Substitutions in a helical minibinder against a Phormidium DUF2993 protein

The starting design is a 91-residue minibinder that lays three helices against a largely hydrophobic surface of the DUF2993 domain-containing protein from Phormidium ambiguum IAM M-71. Every structure and effect described here comes from computational prediction, not from measurement.

Target sequence, possibly one domain of the protein: MISKVLSPAVKLWLRSQVEQVADLQLQIEGGDRQILSGYIPKVTLFTSRAIYQGLHLQQIKLIAENIRINLGQVIKGKPLRLLEPIRAQGELLLSEDDLNASLNSDLLISGLNEFCRMLLKTAGANSPTFPNQQIHWQKILVDGNQIHLKGSLVENNSPIVITTGVSVSDGNQLHLDNPQMQGNLGLNSPNLTSLTIDLGSDVDIQELTFSNGQLICRGSISVTSD

Starting binder sequence: QDSLLDFLEKLVEELLEEVEENGKDGKDSEAYAELRRMAKLFMKIAKKFDKSVKKVKNVITQIIYNIIFGAILSALFRMMEDEFKKFKKKK

Computed backbone of the complex, before any changes:
């Protein structure tokens, strides 16, 4: 059956985009006539134990439905475009061990540094507290709806701990609740202000759960053509 | 990198080679011509998809484009196999 052969080919390409993956399953639903008209009713991707740019991802599930493309124009040499936005449903599962193994990832480190910068802005907008200090992030603990980020200043190895609650409202408003900072904390006011980050109108997170050393994120993303 | 395009090209060549080995009859020549046309369209579409995917910066969008690519190419390849089966039946 052709779909069995070409599904392995797409799986091979997807595997080439990751450093490692233990399981990768791809299902494409639709009749050939539908697909060749530019309509794909549903696709499902499942991966387990993937490593992407250093990020350790225990499980990813992705579902996209009602895909409509300009296949007739592509045949005539035009670029592929989506005729309608696609709402891609996703589920991501990370263990505490995965998060800690990911501390070698530039993607995660950059995100942690960005979060740290935003939090410090709320605490000392008019104070030059951490303008150029680098942090060596060493450990992540997940406990209830709280995340504990442990690290040290590269300059002098002083320990830093940031603790915050994390939640989502309205699908795309990420809340850092009651953040606390210890370490470089000889500074007079370590009171961080709760922060809300807008993830954008394309994002709709339906579940963000921290429990028993695991992070579960379930939601959807709107995919459009440029 | 050795890519999905290289793999797909190998599959198409293997199919065309099998048909060519059996293509001494006029009917076999007609089936081979149809399969060759479909293979050329297949690879043209695959190359356009590959270029479109490489222009996309968003990883999630890239993944979805590649899945779309796989779905369309799977359907095209099934059509090619069906033509090949018709060729074998007539023998």
């Amino acid at each position: 059956m052709i779909s069995k052969v070409l599904s392995p080919a797409v799986k091979l390409w997807l595997r080439s985009q990751v450093e490692q993956v233990a399981d990768l399953q791809l299902q494409i639903e639709g009749g050939d006539r539908q697909i060749l008209s530019g309509y794909i009713p549903k696709v499902t991707l499942f991966t387990s134990r993937a490593i992407y740019q250093g990020l350790h991802l225990q499980q990813i599930k992705l579902i996209a439905e009602n895909i409509r493309i300009n296949l007739g124009q592509v045949i005539k040499g035009k670029p592929l475009r989506l005729l309608e936005p696609i709402r891609a449903q996703g589920e991501l599962l990370l263990s505490e061990d995965d998060l800690n193994a990911s501390l070698n990832s530039d993607l995660l480190i950059s995100g942690l540094n960005e979060f740290c910068r935003m939090l410090l802005k709320t605490a000392g907008a008019n104070s030059p507290t951490f303008p150029n200090q680098q942090i060596h992030w060493q450990k992540i603990l997940v406990d209830g709806n709280q995340i504990h980020l442990k690290g040290s200043l590269v300059e002098n190895n002083s320990p830093i701990v940031i603790t915050t609650g994390v939640s989502v409202s309205d699908g795309n408003q990420l809340h850092l609740d009651n953040p606390q900072m210890q370490g470089n904390l000889g500074l007079n006011s370590p009171n961080l202000t709760s922060l809300t980050i807008d993830l954008g109108s394309d994002v709709d997170i339906q579940e963000l759960t921290f429990s028993n050393g695991q992070l579960i994120c379930r939601g959807s993303i709107s995919v459009t053509s440029d | 990198q050795d890519s999905l395009l290289d793999f797909l090209e190998k599959l198409v060549e293997e199919l065309l080679e099998e048909v060519e080995e059996n293509g001494k009859d006029g009917k076999d020549s007609e089936a081979y011509a149809e399969l060759r046309r479909m293979a050329k369209l297949f690879m043209k579409i695959a190359k356009k998809f590959d270029k479109s995917v490489k222009k996309v910066k968003n990883v999630i969008t890239q993944i979805i484009y590649n899945i779309i690519f796989g779905a369309i190419l799977s359907a095209l390849f099934r059509m090619m196999e069906d033509e090949f089966k018709k060729f074998k039946k007539k023998k």

Binder helix 3 supplies most of the interface, running from target Ile221 and Val223 past Ile40 and Ile69 to Leu36 and Asp32, where binder Arg78 forms a salt bridge. Helix 2 covers the target's helix and loop from Leu71 to Leu80, and helix 1 rests on target Val5, Ala9 and Trp13. Each mutant is made from the best binder so far, called the incumbent, and is compared with it. All substitutions are in the binder.

1. Isoleucine 64 to leucine and asparagine 66 to glycine both fall in helix 3, where Ile64 contacts target Val223 and Asn66 grazes target Trp13. The predicted effect is neutral, and the starting design stays. Leu64 reaches target Leu62 as well as Val223, while Gly66 lies loosely by target Val10 and Trp13. Glycine tends to destabilize helices and may offset any gain in packing.

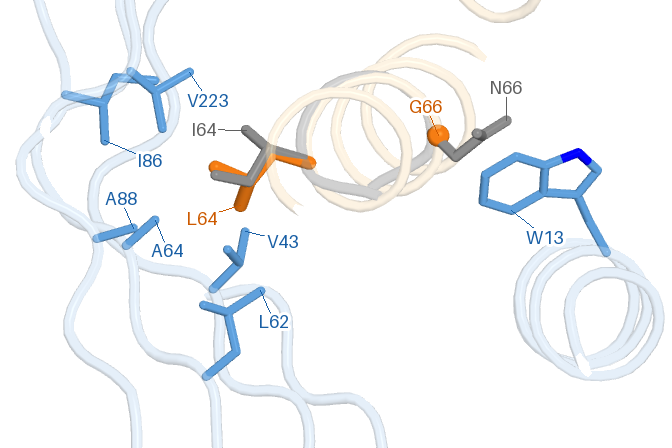
Isoleucine 64 to leucine and asparagine 66 to glycine near target Trp13, Leu62 and Val223, with old side chains gray, new ones orange and target residues blue. In every panel, a dashed line is a polar contact in that particular model; the text goes by what most predictions agree on, which may be fewer bonds.

2. Lysine 48 to leucine, in helix 2, is paired with asparagine 66 to isoleucine. Lys48 lies against target Val74 and Gly77 and hydrogen bonds to the Gly77 backbone; Asn66 skims target Trp13. The calculation has no clear preference, so neither is kept. Ile66 settles onto Trp13, but Leu48 retains only the packing against Gly77, so a gain and a loss may cancel.

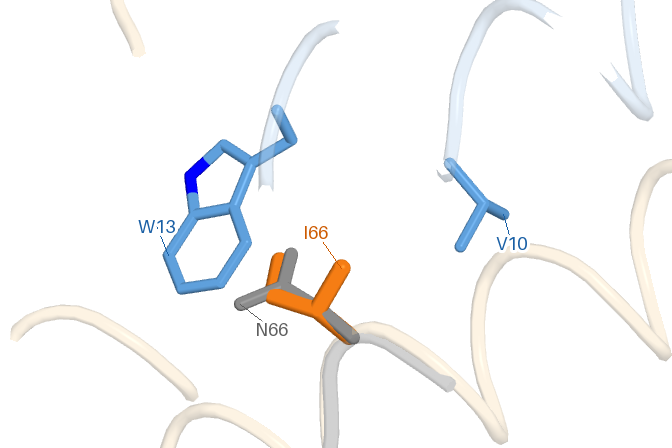
Asparagine 66 to isoleucine, beside target Val10 and Trp13.

3. Lysine 48 to valine alone replaces the same side chain at target Val74 and Gly77. The predicted effect is positive, and this mutant becomes the incumbent. Val48 gives up the hydrogen bond but keeps both neighbors and adds target Pro79. A compact, branched side chain seems to fit this turn better than lysine, and perhaps better than leucine, which misses Val74.

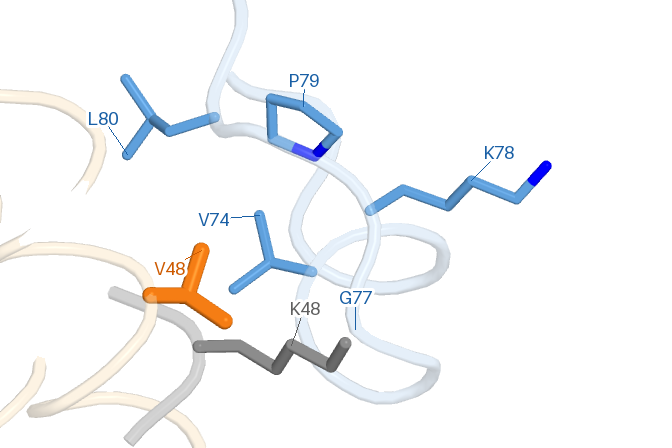
Lysine 48 to valine, with target Val74, Gly77 and Pro79.

4. Glutamine 62 to lysine accompanies isoleucine 64 to leucine in helix 3. In the incumbent, Gln62 hydrogen bonds to target Tyr52 and Ile64 touches target Leu62. The pair is computed to be favorable and is carried forward. Lys62 has no steady partner in this model, while Leu64 spans target Leu62 and Val223, and binder Phe42 and Phe77 gain contact with target Leu6. Broader nonpolar packing may be responsible, but neither substitution is isolated, and Leu64 also appears in the neutral mutant 1.

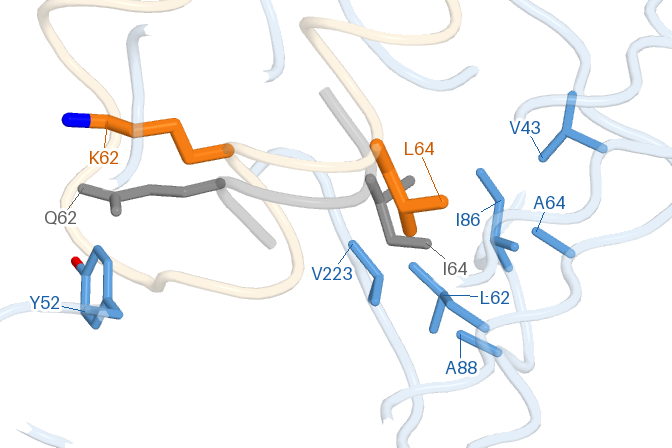
Glutamine 62 to lysine and isoleucine 64 to leucine, with target Tyr52, Leu62 and Val223.

5. Valine 59 to proline and alanine 75 to serine alter helix 3, where Val59 brushes target Tyr52 and Ala75 nestles among target Asp32, Ile35 and Leu36. Affinity is expected to stay about the same, and the incumbent stands. Pro59 remains peripheral, and Ser75 keeps alanine's contacts while hydrogen bonding to Asp32. That bond may only repay the cost of removing a hydroxyl from water.

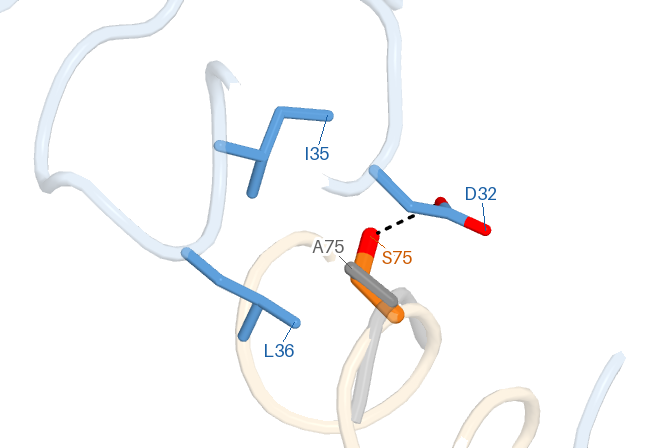
Alanine 75 to serine, among target Asp32, Ile35 and Leu36.

6. Isoleucine 72 to valine comes with methionine 79 to glutamate, also in helix 3. Ile72 contacts target Ile35, Ile69 and Leu71, and Met79 rests on target Leu36. The calculation favors this mutant, and both substitutions are adopted. Val72 no longer reaches Ile69 and Glu79 only grazes Leu36, while binder Tyr65 gains a hydrogen bond to target Ser225. The thinner local contacts do not explain the gain, which belongs to the pair.

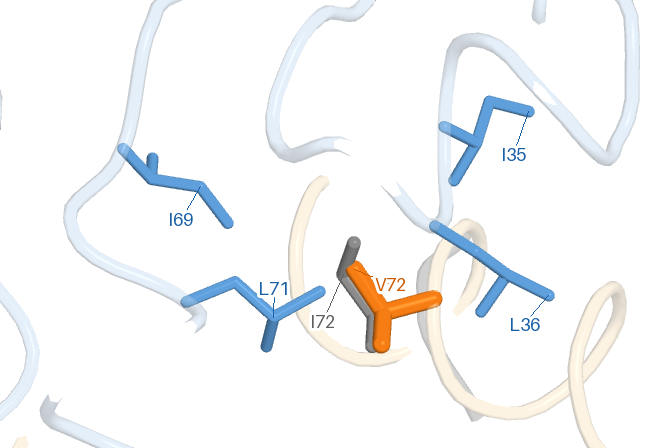
Isoleucine 72 to valine, with target Ile35, Ile69 and Leu71.

7. Isoleucine 45 to threonine in helix 2 joins leucine 76 to methionine in helix 3. Ile45 sits against target Val74 and Ile75, and Leu76 against target Leu36. Together they are expected to enhance affinity, giving a new incumbent. Thr45 touches the target only lightly and Met76 keeps Leu36, while binder Phe49 gains target Val74 and binder Phe42 regains target Leu6. A smaller residue at 45 may let helix 2 settle differently, although the methionine could equally contribute.

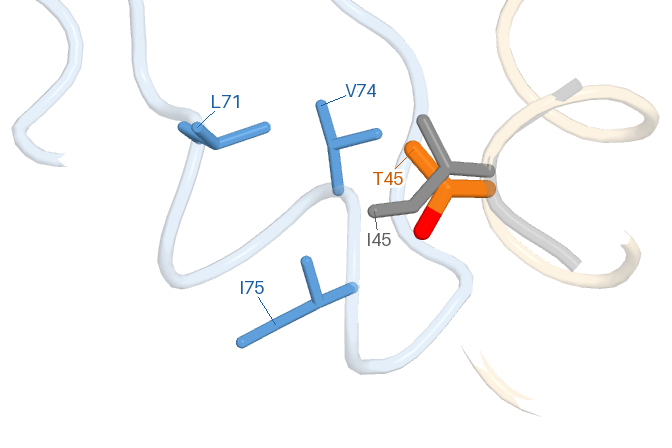
Isoleucine 45 to threonine, facing target Leu71, Val74 and Ile75.

8. Glutamine 1 to serine, at the N terminus, and lysine 40 to glutamate, in helix 2, replace residues with no stable target partner. The computed effect is negligible, and both are dropped. Neither new side chain engages the target, which probably explains why even a charge reversal matters little.

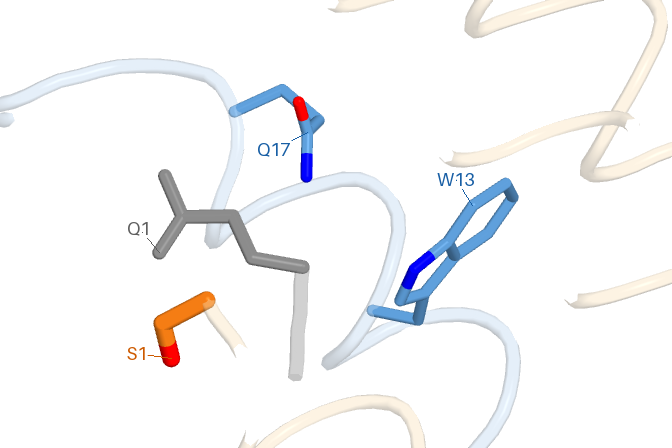
Glutamine 1 to serine, shown with target Trp13 and Gln17.

9. Isoleucine 60 to lysine and phenylalanine 77 to tyrosine lie far apart on helix 3, with Ile60 on target Ile221 and Phe77 on target Ile2 and Leu6. The mutant is computed to be level with the incumbent, which stays. Lys60 keeps Ile221 and adds target Val223, a salt bridge to target Asp202 and a hydrogen bond to the target Ser222 backbone. Tyr77 loses Leu6. That loss, or the cost of desolvating lysine, may balance the new bonds.

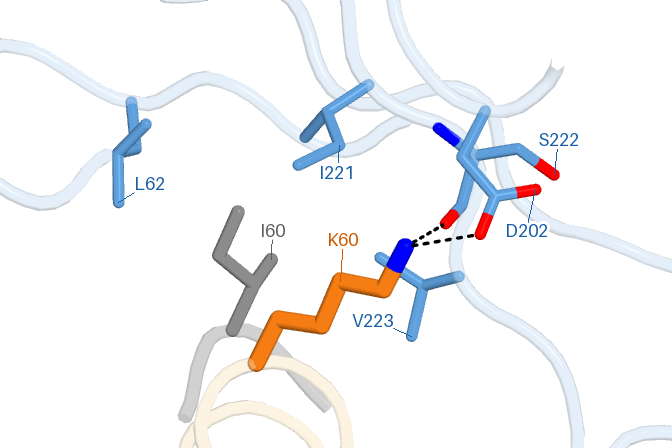
Isoleucine 60 to lysine, with target Asp202, Ile221 and Ser222.

10. Glutamine 1 to serine is combined with phenylalanine 49 to leucine in helix 2. Gln1 has no lasting target contact, whereas Phe49 covers target Val74 and Leu80. No appreciable change is predicted, and neither is retained. Leu49 holds both partners and Ser1 stays free, suggesting that this patch does not require an aromatic ring.

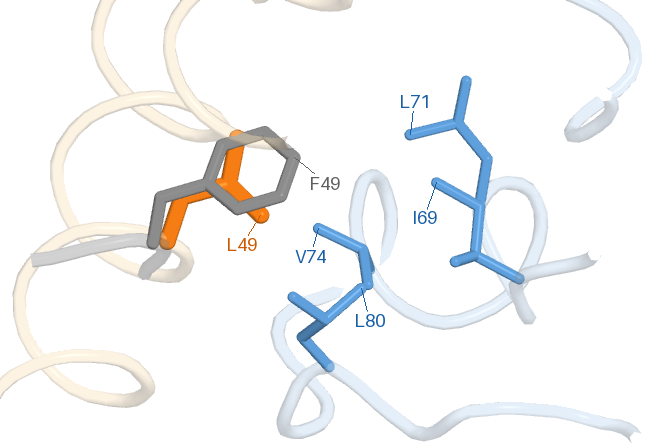
Phenylalanine 49 to leucine, near target Val74 and Leu80.

11. Glutamine 1 to serine now accompanies isoleucine 60 to lysine, changing the free terminus and the residue on target Ile221. The predicted effect is neutral, leaving the incumbent in place. Lys60 again bonds to target Asp202 and Ser222. Because binder Phe77 is intact here, the tyrosine is unlikely to mask a benefit in mutant 9; these polar bonds appear to bring little net gain.

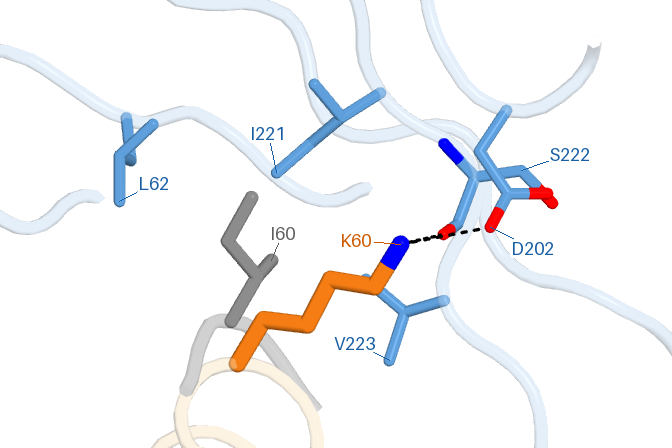
Isoleucine 60 to lysine, alongside target Asp202, Ser222 and Val223.

12. Threonine 61 to leucine and isoleucine 68 to valine change helix 3, where Thr61 meets target Val223 and Ile68 sits among target Ile40, Ile67 and Ile69. The calculation neither favors nor disfavors the pair, and it is set aside. Leu61 extends to target Leu82 and Ser225, but the shorter Val68 loses target Ile67. Packing gained at one site may be forfeited at the other.

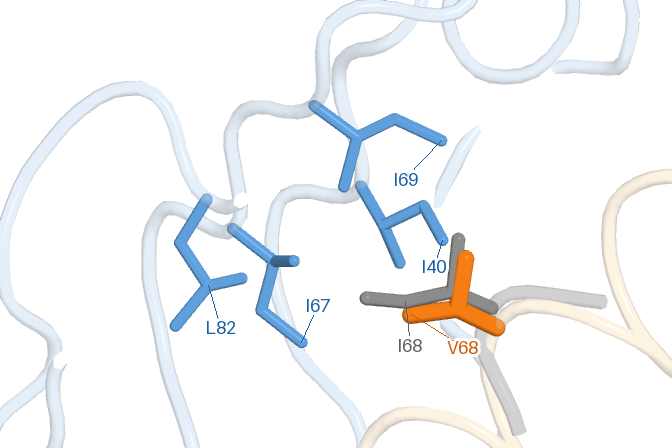
Isoleucine 68 to valine, among target Ile40, Ile67 and Ile69.

13. Leucine 41 to isoleucine changes a helix 2 residue that leans on target Ile75. Predicted affinity is essentially unchanged, so leucine stays. Ile41 makes the same contact, which suggests that either branching pattern serves.

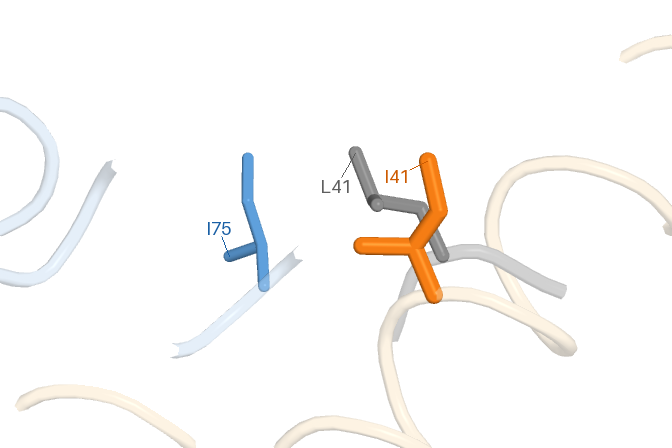
Leucine 41 to isoleucine, next to target Ile75.

14. Phenylalanine 7 to isoleucine in helix 1 is paired with isoleucine 63 to methionine in helix 3. Phe7 rests on target Ala9, and Ile63 just reaches target Leu45 and Leu62. The outcome is computed to be neutral, and the incumbent remains. Met63 engages both leucines more fully while Ile7 draws back from Ala9, plausibly an even exchange.

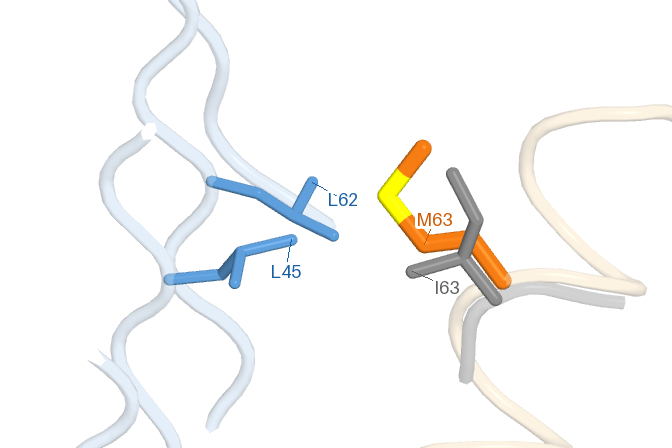
Isoleucine 63 to methionine, with target Leu45 and Leu62.

15. Lysine 62 to methionine and tyrosine 65 to methionine lie a turn apart on helix 3. In the incumbent, Lys62 now lies against target Trp13, and Tyr65 against target Leu80 and Leu82. The predicted effect is negative, and the mutant is discarded. Met62 leaves Trp13 and only brushes target Tyr52, while Met65 keeps both leucines and binder Phe49 loses target Val74. The lost packing or the exchange of a rigid ring for a flexible chain could be responsible; the two substitutions are not separated.

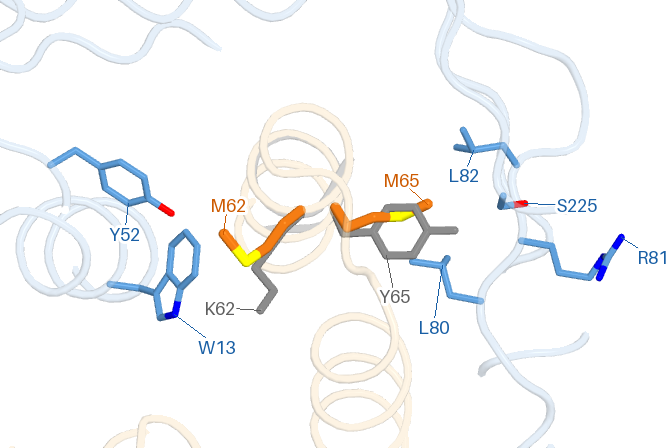
Lysine 62 and tyrosine 65, each to methionine, with target Trp13, Tyr52, Leu80 and Leu82.

16. Glutamine 1 to serine is made alone, at a terminus with no steady hold on the target. The calculation is indifferent, and glutamine stays. Ser1 finds no partner either, consistent with a passive role in mutants 8, 10 and 11.

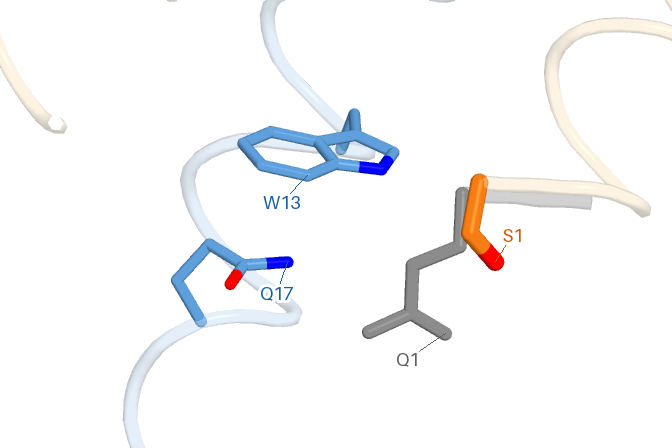
Glutamine 1 to serine, with target Trp13 and Gln17 in view.

17. Phenylalanine 49 to leucine is coupled with asparagine 66 to glycine. Phe49 contacts target Val74 and Leu80, and Asn66 now rests on target Trp13. Little change in affinity is expected, and neither is adopted. Leu49 preserves its contacts, whereas Gly66 only skims target Val10 and Trp13. As in mutant 1, the side chain at 66 seems to contribute little.

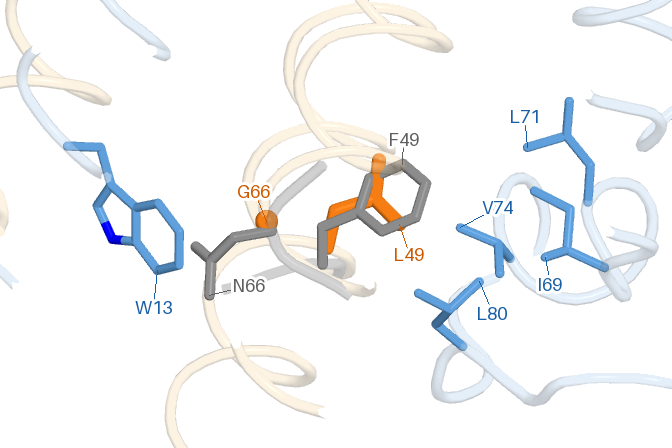
Phenylalanine 49 to leucine and asparagine 66 to glycine, with target Trp13, Val74 and Leu80.

18. Phenylalanine 49 to leucine, on its own, replaces the ring over target Val74 and Leu80. The computed effect is neutral, so phenylalanine is retained. Leu49 keeps both partners; binder Ile68 gains target Leu80 while binder Val72 loses target Ile35. Together with mutants 10 and 17, this suggests that leucine redistributes the packing without improving it.

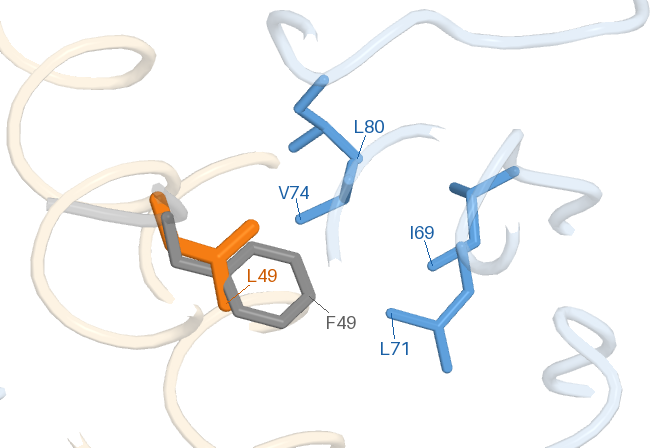
Phenylalanine 49 to leucine, among target Ile69, Leu71, Val74 and Leu80.

The best design overall is mutant 7, which the calculation favors over the starting design by a large margin. It carries the new residues Thr45, Val48, Lys62, Leu64, Val72, Met76 and Glu79, and its interface is predicted with confidence.

Final binder sequence: QDSLLDFLEKLVEELLEEVEENGKDGKDSEAYAELRRMAKLFMKTAKVFDKSVKKVKNVITKILYNIIFGAVLSAMFREMEDEFKKFKKKK

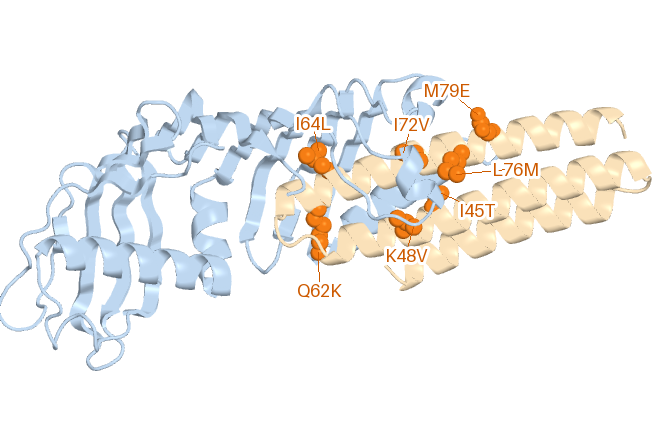
The final complex, with the target pale blue, the binder pale orange and side chains that differ from the start as orange spheres.

Against this target, the predictions favor a long nonpolar face on helix 3. Binder Ile60, Leu64, Ile67, Ile68 and Ala71 cover the target's hydrophobic strands and adjoining loops, and binder Val72, Ala75 and Met76 meet the patch around target Ile35 and Leu36. Aromatic residues flank this face, with binder Tyr65 on target Leu80 and Leu82 and binder Phe77 on target Ile2 and Leu6. Polar anchors include the salt bridge from binder Arg78 to target Asp32 and the hydrogen bond from binder Ser52 to the target Leu80 backbone, although neither is tested by substitution.

On helix 2, the predictions favor a compact valine at 48, the only gain traced to a single substitution, and accept leucine or isoleucine at 41 and phenylalanine or leucine at 49. The other gains are supported only as pairs: Lys62 with Leu64, Val72 with Glu79, and Thr45 with Met76. Extra polar bonds from binder positions 60 and 75 bring no evident predicted benefit, nor do the changes away from the interface. The change to avoid is replacing binder Lys62 and Tyr65 together with methionine, which is expected to reduce affinity.